The target was an ANTAR domain-containing protein from bacteria.

Target sequence: MLRLDGDDMDRLVEEENRRMRRLRFIVDLARSVLMQSDLSIQEAYRIMEDAKKAALILFPDKEDVYDLIYAPRFKRIISGKFTMHGSYFGKN

Starting nanobody, numbered sequentially along the chain: QLQLVESGGGLVQAGGSMRLSCAASRNTFNYFVGWHRQAPGKQRELVAKILRGLTLYADSVKGRFTISRDNTKNTVYLQMNSLKVEDTAVYYCAATPVFSDDEYWGQGTQVTVSS

In silico complex, binder last:
């Protein structure tokens, strides 16, 4: 196990903080696009996937965490925007 | 290093349209790519930014400007409609990797909107 000194630890903490700030920016941007844009449902799912791919560039080993925390929030936005239950049960 | 080259600027009448192009020397799929502008005596300001299909616009240009990308040509476009004299500026293409704070800038292209 490699030994870390105080300067190495400070650098790792600052790098992690930077990645978290960029993750927050990606998620906020995706939410804004989903809520404000006139999208088809297919475009909305593409936006959600693009956000996930961008987030996993920052944290490639955190797919399960992303799927637990952020994916349900985006799916709720998409569901609310498109009223999928009423539309999909044969209503025109 | 990533090289960015802007083109498409020039003189246009108010109410007119213009499209700017930003050609990248390599794939920018995992970069925030955007347009900034700087009018004389003013600070440089963000105009629009794109990451994959995610787009962000300054309030002053919403509904008039559209940012898009063509990944097959490594090129990002800024379509500018309903141009105003206030849009007169040097427009810069900029790119920042998603995973770092590094910034890459083009040399700028002049857009002049006459009344």
């Amino acid at each position: 196990m490699l030994r870390l000194d105080g300067d190495d630890m400070d650098r790792l903490v600052e790098e992690e903080n930077r990645r978290m700030r960029r993750l927050r920016f990606i998620v906020d941007l995706a939410r804004s696009v989903l809520m404000q844009s006139d999208l088809s449902i297919q475009e909305a799912y593409r936006i959600m996937e693009d956000a996930k791919k961008a987030a996993l560039i920052l944290f490639p080993d955190k797919e399960d965490v992303y799927d637990l925390i952020y994916a349900p929030r985006f799916k709720r936005i998409i569901s609310g925007k498109f009223t999928m239950h009423g539309s999909y049960f044969g209503k025109n | 290093q990533l090289q960015l080259v802007e083109s498409g600027g020039g003189l246009v009448q108010a109410g007119g349209s213009m499209r700017l192009s930003c050609a990248a020397s390599r794939n920018t799929f995992n970069y925030f790519v955007g347009w900034h502008r700087q009018a004389p005596g003013k600070q440089r300001e963000l105009v629009a930014k794109i990451l994959r299909g995610l787009t962000l616009y300054a309030d002053s240009v919403k509904g008039r400007f559209t940012i898009s990308r063509d990944n097959t040509k490594n090129t990002v476009y800024l379509q500018m409609n309903s141009l105003k004299v206030e849009d007169t500026a040097v427009y810069y293409c900029a790119a920042t990797p998603v995973f770092s704070d590094d910034e890459y800038w083009g040399q700028g292209t002049q857009v002049t909107v006459s009344s």

Every structure and effect described here came from computational prediction, not from measurement.

The first candidate carried S100D in the binder's CDR3, and from what the model said, it likely diminished binding relative to the starting design. The mutation replaced a small hydroxyl side chain with a carboxylate. Neither version could be placed reliably on the target, so no contacts were available to explain the difference, and the starting design remained the baseline.

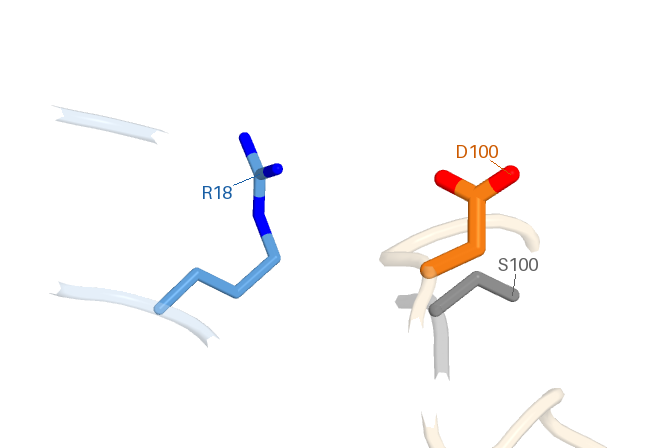
S100D is shown near target R18, with the old side chain in gray, the new one in orange and the target residue in blue. The close-ups each come from a single predicted structure, whose polar contacts are dashed; the discussion ignores those that don't recur across predictions.

Next came F32V in CDR1, and here the mutation lowered predicted binding. Valine kept the position hydrophobic but gave up the broad face of the ring. With the binding mode uncertain both before and after, the loss could not be tied to any part of the target.

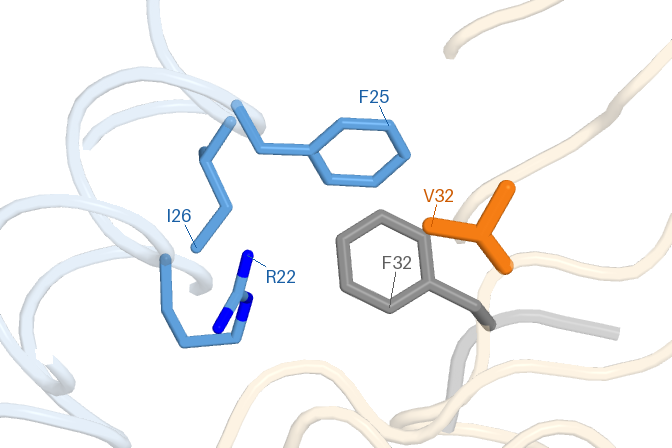
F32V is shown with target R22, F25 and I26.

For the R52F variant, in CDR2, the interface was predicted to bind far better. The nanobody now settled into a well-defined position, with F52 lying against D50, K53, A54 and I57 on a target helix. Alanine, isoleucine and the aliphatic stem of lysine make a good bed for an aromatic ring, whereas arginine would probably have brought a positive charge close to target K53. R52F was carried forward as the new baseline.

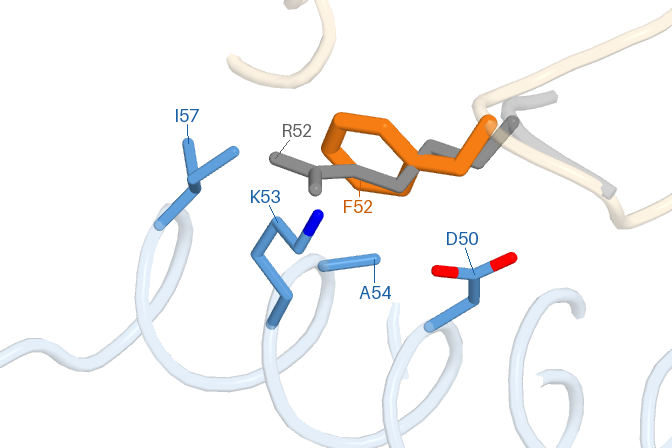
R52F is shown against target D50, K53, A54 and I57.

The L56E mutant, also in CDR2, was classed by the model as strongly affinity-reducing. In the baseline, binder L56 rested on target F25 and L29; with glutamate there, the complex lost its defined arrangement. The likely cost was stripping water from a carboxylate beside two hydrophobic side chains that could offer it nothing in return.

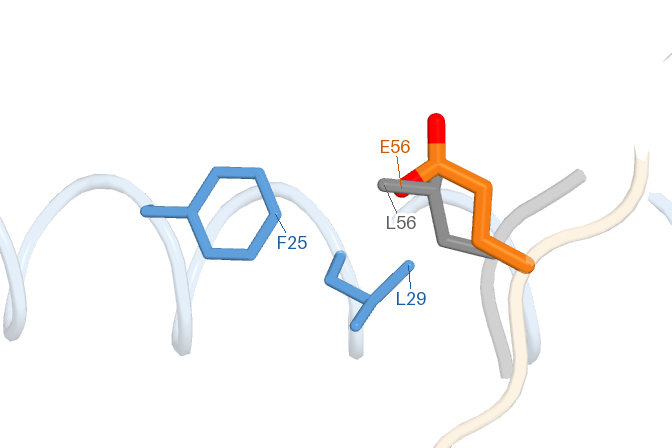
L56E is shown beside target F25 and L29.

F32V was then tried on the R52F background, and according to the model it likely diminished binding sharply. This time the baseline showed what binder F32 did, which was to cover target F25 and I26. The valine variant had no dependable placement, suggesting that the shorter side chain could not reach across that patch.

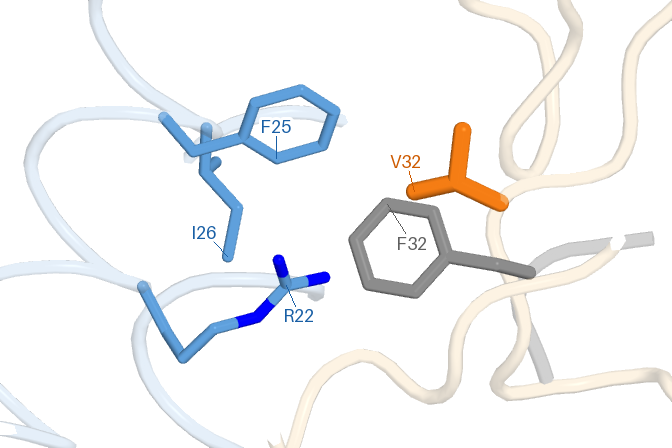
F32V is shown near target R22, F25 and I26.

With L56I, the computed binding fell a long way. The leucine's contacts with target F25 and L29 gave way to an unresolved binding mode, even though isoleucine has the same size and similar hydrophobicity. Shape therefore seemed to matter: isoleucine branches next to the backbone and may not present its methyl groups where leucine did.

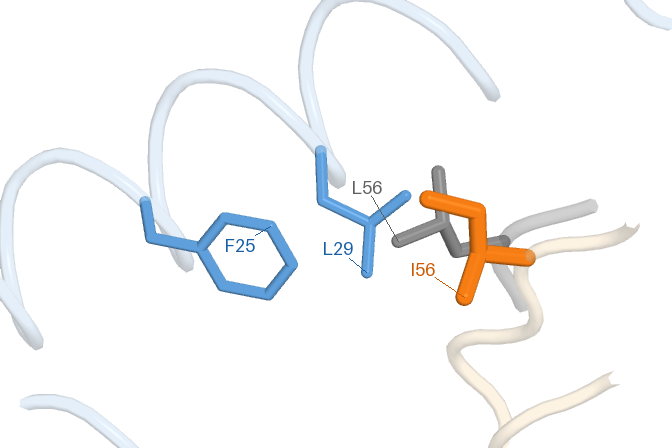
L56I is shown with target F25 and L29.

For the N30L variant, in CDR1, the modelled interface bound far worse. Binder N30 had leaned on target I57, and leucine might seem a natural partner for that residue, yet the model could no longer position the nanobody with confidence. The contact alone did not explain this. Asparagine may have supported the local shape of the loop.

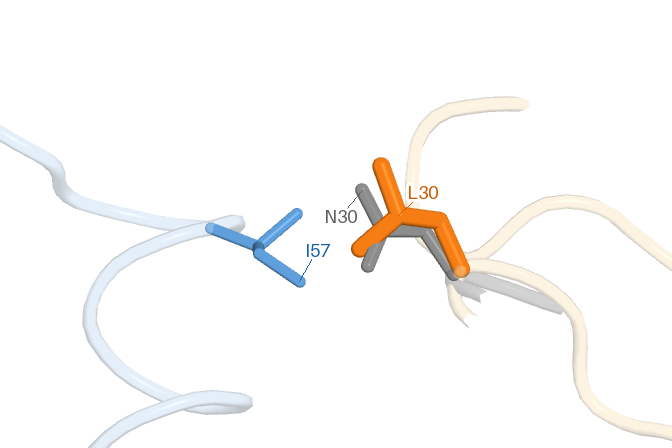
The N30L variant is laid onto the baseline pose, beside target I57.

The F32W mutant was predicted to be strongly affinity-reducing. Phenylalanine had fitted against target F25 and I26, while tryptophan left the complex without a clear orientation. Being aromatic was evidently not enough, and the larger indole may have been too bulky for the space.

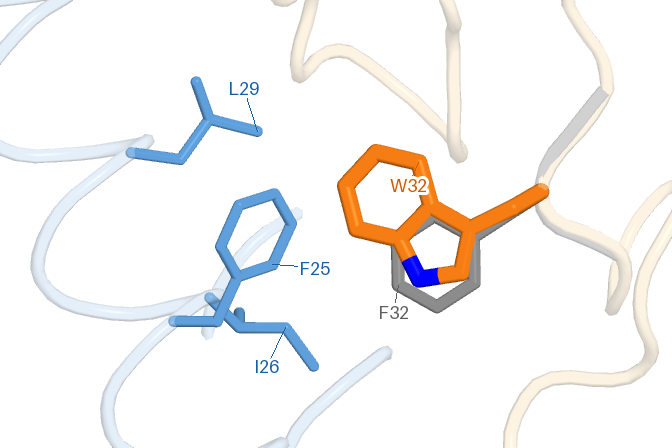
The F32W variant is superposed on the baseline pose, with target F25, I26 and L29.

Going by the model, F32L likely weakened binding a great deal. Leucine retained much of the hydrophobic bulk that had met target F25 and I26, but no convincing complex emerged. Taken with valine and tryptophan, this suggested that the site needed both the flatness and the particular size of a phenyl ring.

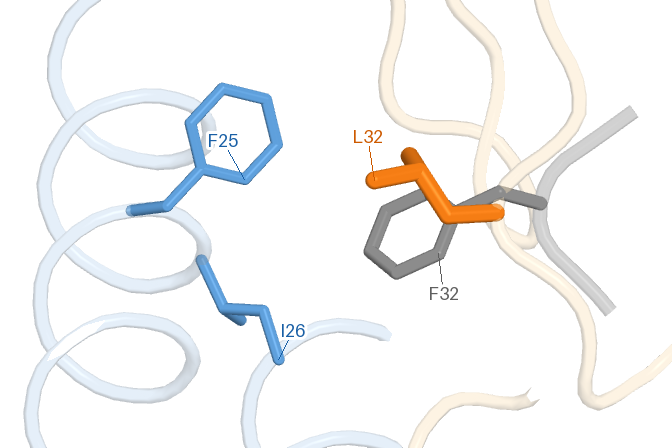
F32L is shown against target F25 and I26.

The next candidate carried G53D in CDR2, and here expected binding dropped steeply. Binder G53 had made a backbone hydrogen bond to target D50, whereas the aspartate variant could not be reliably placed. Putting one carboxylate right beside another would plausibly have pushed the loop away. The baseline still carried R52F alone.

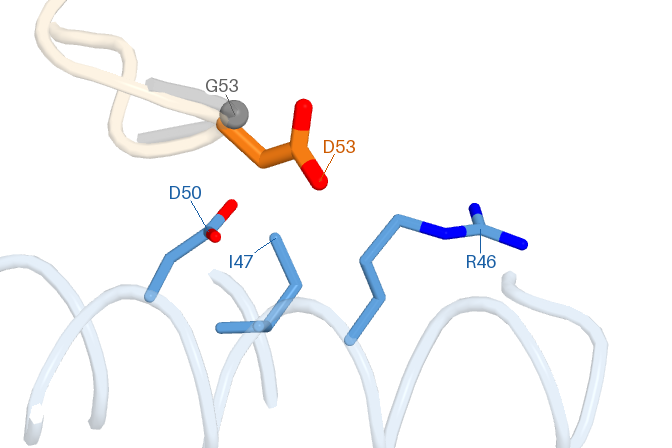
The G53D variant is laid onto the baseline pose, near target R46, I47 and D50.

For the F99D variant, in CDR3, the interface bound better in the prediction. Binder F99 had only grazed target R22, I57 and L58, so its large ring was doing little. D99 made a backbone hydrogen bond to target R18 and sat against I57. An acidic residue probably suited the neighbourhood of target R18 and R22 better than a poorly buried ring did. The mutation was kept, making R52F/F99D the baseline.

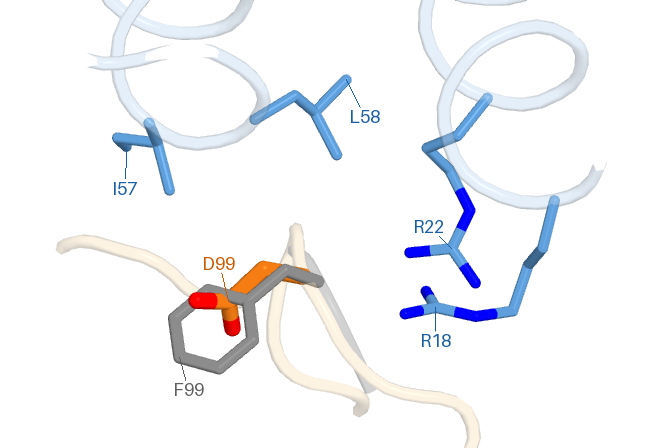
F99D is shown among target R18, R22, I57 and L58.

The model placed the CDR2 mutant L51F in the strongly affinity-reducing class. Binder L51 had contacted target I26, but the phenylalanine met target A54 instead. Elsewhere, binder L54 came away from target D50, and binder D99 from target I57. The larger side chain may have shifted how the loops sat on the target, although no single lost contact could be blamed.

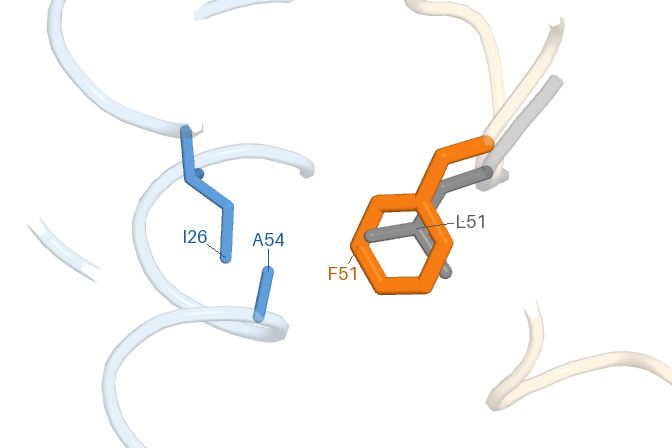
L51F is shown with target I26 and A54.

From what the model said, V98Y in CDR3 likely diminished binding severely. Binder V98 had done double duty, making a backbone hydrogen bond to target R22 while nestling against I57 and L58. With tyrosine, the binding mode became uncertain. Its long ring probably could not fit there without displacing the backbone from the arginine.

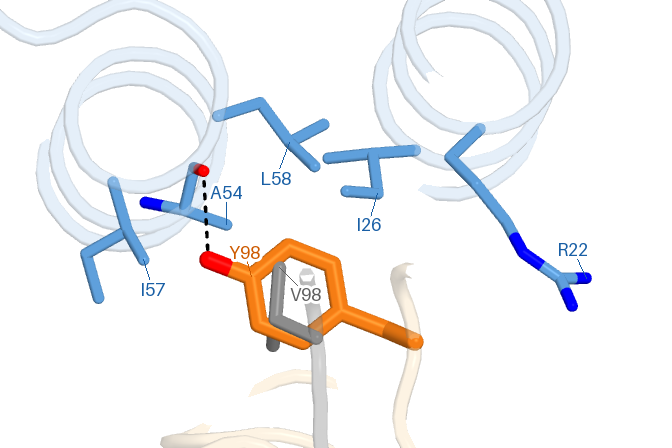
V98Y is shown with target R22, I26, A54, I57 and L58.

Back in CDR1, F32Q greatly lowered predicted binding. In this baseline, binder F32 touched target R22 as well as F25 and I26, and the glutamine variant found no trustworthy placement. A flexible polar amide was presumably a poor substitute on a largely hydrophobic surface, consistent with a specific need for the phenyl ring.

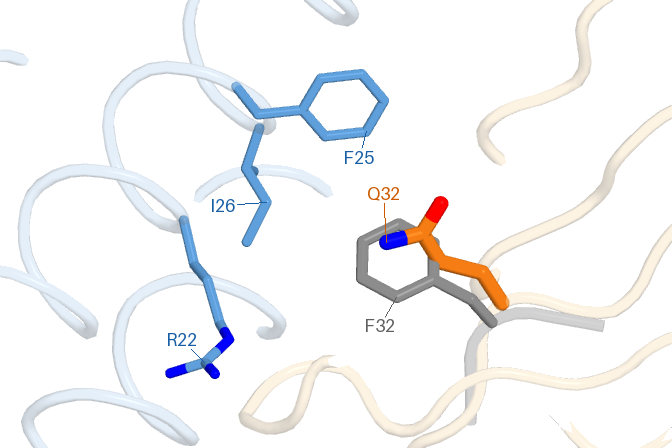
F32Q is shown beside target R22, F25 and I26.

For the G53S variant, the interface was computed to bind better. Serine preserved the backbone hydrogen bond to target D50 and added a side-chain hydrogen bond to the same residue. A small neutral donor would suit that carboxylate, just as aspartate would be repelled by it. Binder L51 lost its contact with target I26, and binder L54 its contact with D50, so neither appeared essential. G53S joined the baseline.

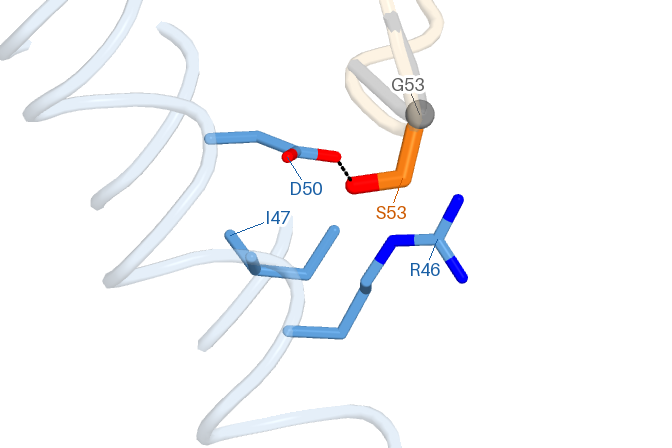
G53S is shown near target R46, I47 and D50.

The N30T mutant came out of the prediction as strongly affinity-reducing. Where asparagine had rested on target I57, threonine made no consistent contact with the target. Its shorter, branched side chain may have fallen out of reach, but since leucine had also fared poorly, the position probably depended on asparagine's combination of shape and polarity.

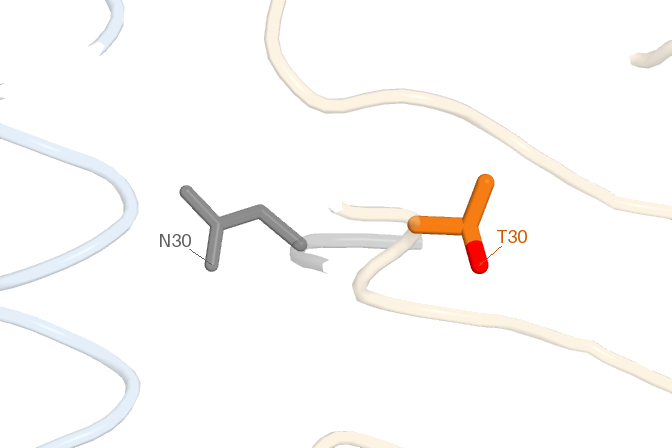
N30T is shown with the baseline binder laid onto the variant's pose, and no target residue close enough to draw.

The best design overall was R52F/G53S/F99D, which had a confidently modelled interface and was predicted to bind far better than the starting nanobody.

Final sequence: QLQLVESGGGLVQAGGSMRLSCAASRNTFNYFVGWHRQAPGKQRELVAKILFSLTLYADSVKGRFTISRDNTKNTVYLQMNSLKVEDTAVYYCAATPVDSDDEYWGQGTQVTVSS

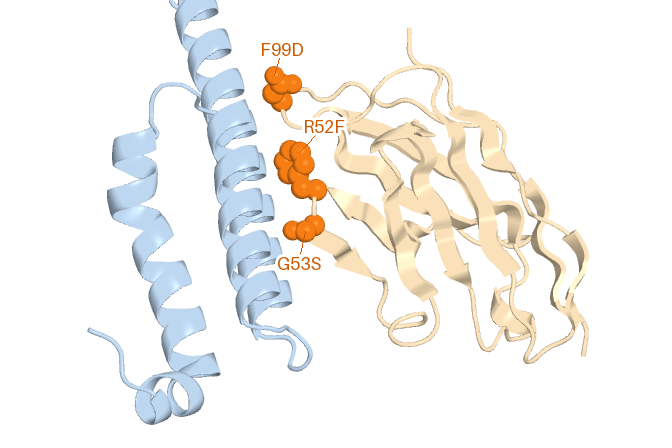
The whole final complex is shown with the target in pale blue, the binder in pale orange and the side chains of R52F/G53S/F99D as orange spheres.

Overall, the predictions favored a binder that laid closely fitted hydrophobic side chains across the target's helices. Phenylalanine at binder position 52, against target D50, K53, A54 and I57, gave the largest gain. Binder F32 and L56 covered the patch around target F25, I26 and L29, and binder V98 met target I57 and L58. Binder L54 contacted target L29, A30 and I47, though it was never varied.

Around that core, the predictions favored compact polar residues in the binder: asparagine at 30 beside target I57, serine at 53 to hydrogen-bond with target D50, and aspartate at 99 near target R18. CDR3 also held target R22 through backbone hydrogen bonds from P97, V98 and S100 and a salt bridge from D101. The changes to avoid were an acid facing target D50 or the F25 and L29 patch, larger rings at binder positions 32, 51 and 98, and seemingly conservative swaps such as F32L and L56I. Acidity in CDR3 was not a general remedy either, since S100D was disfavored, albeit only on the starting background.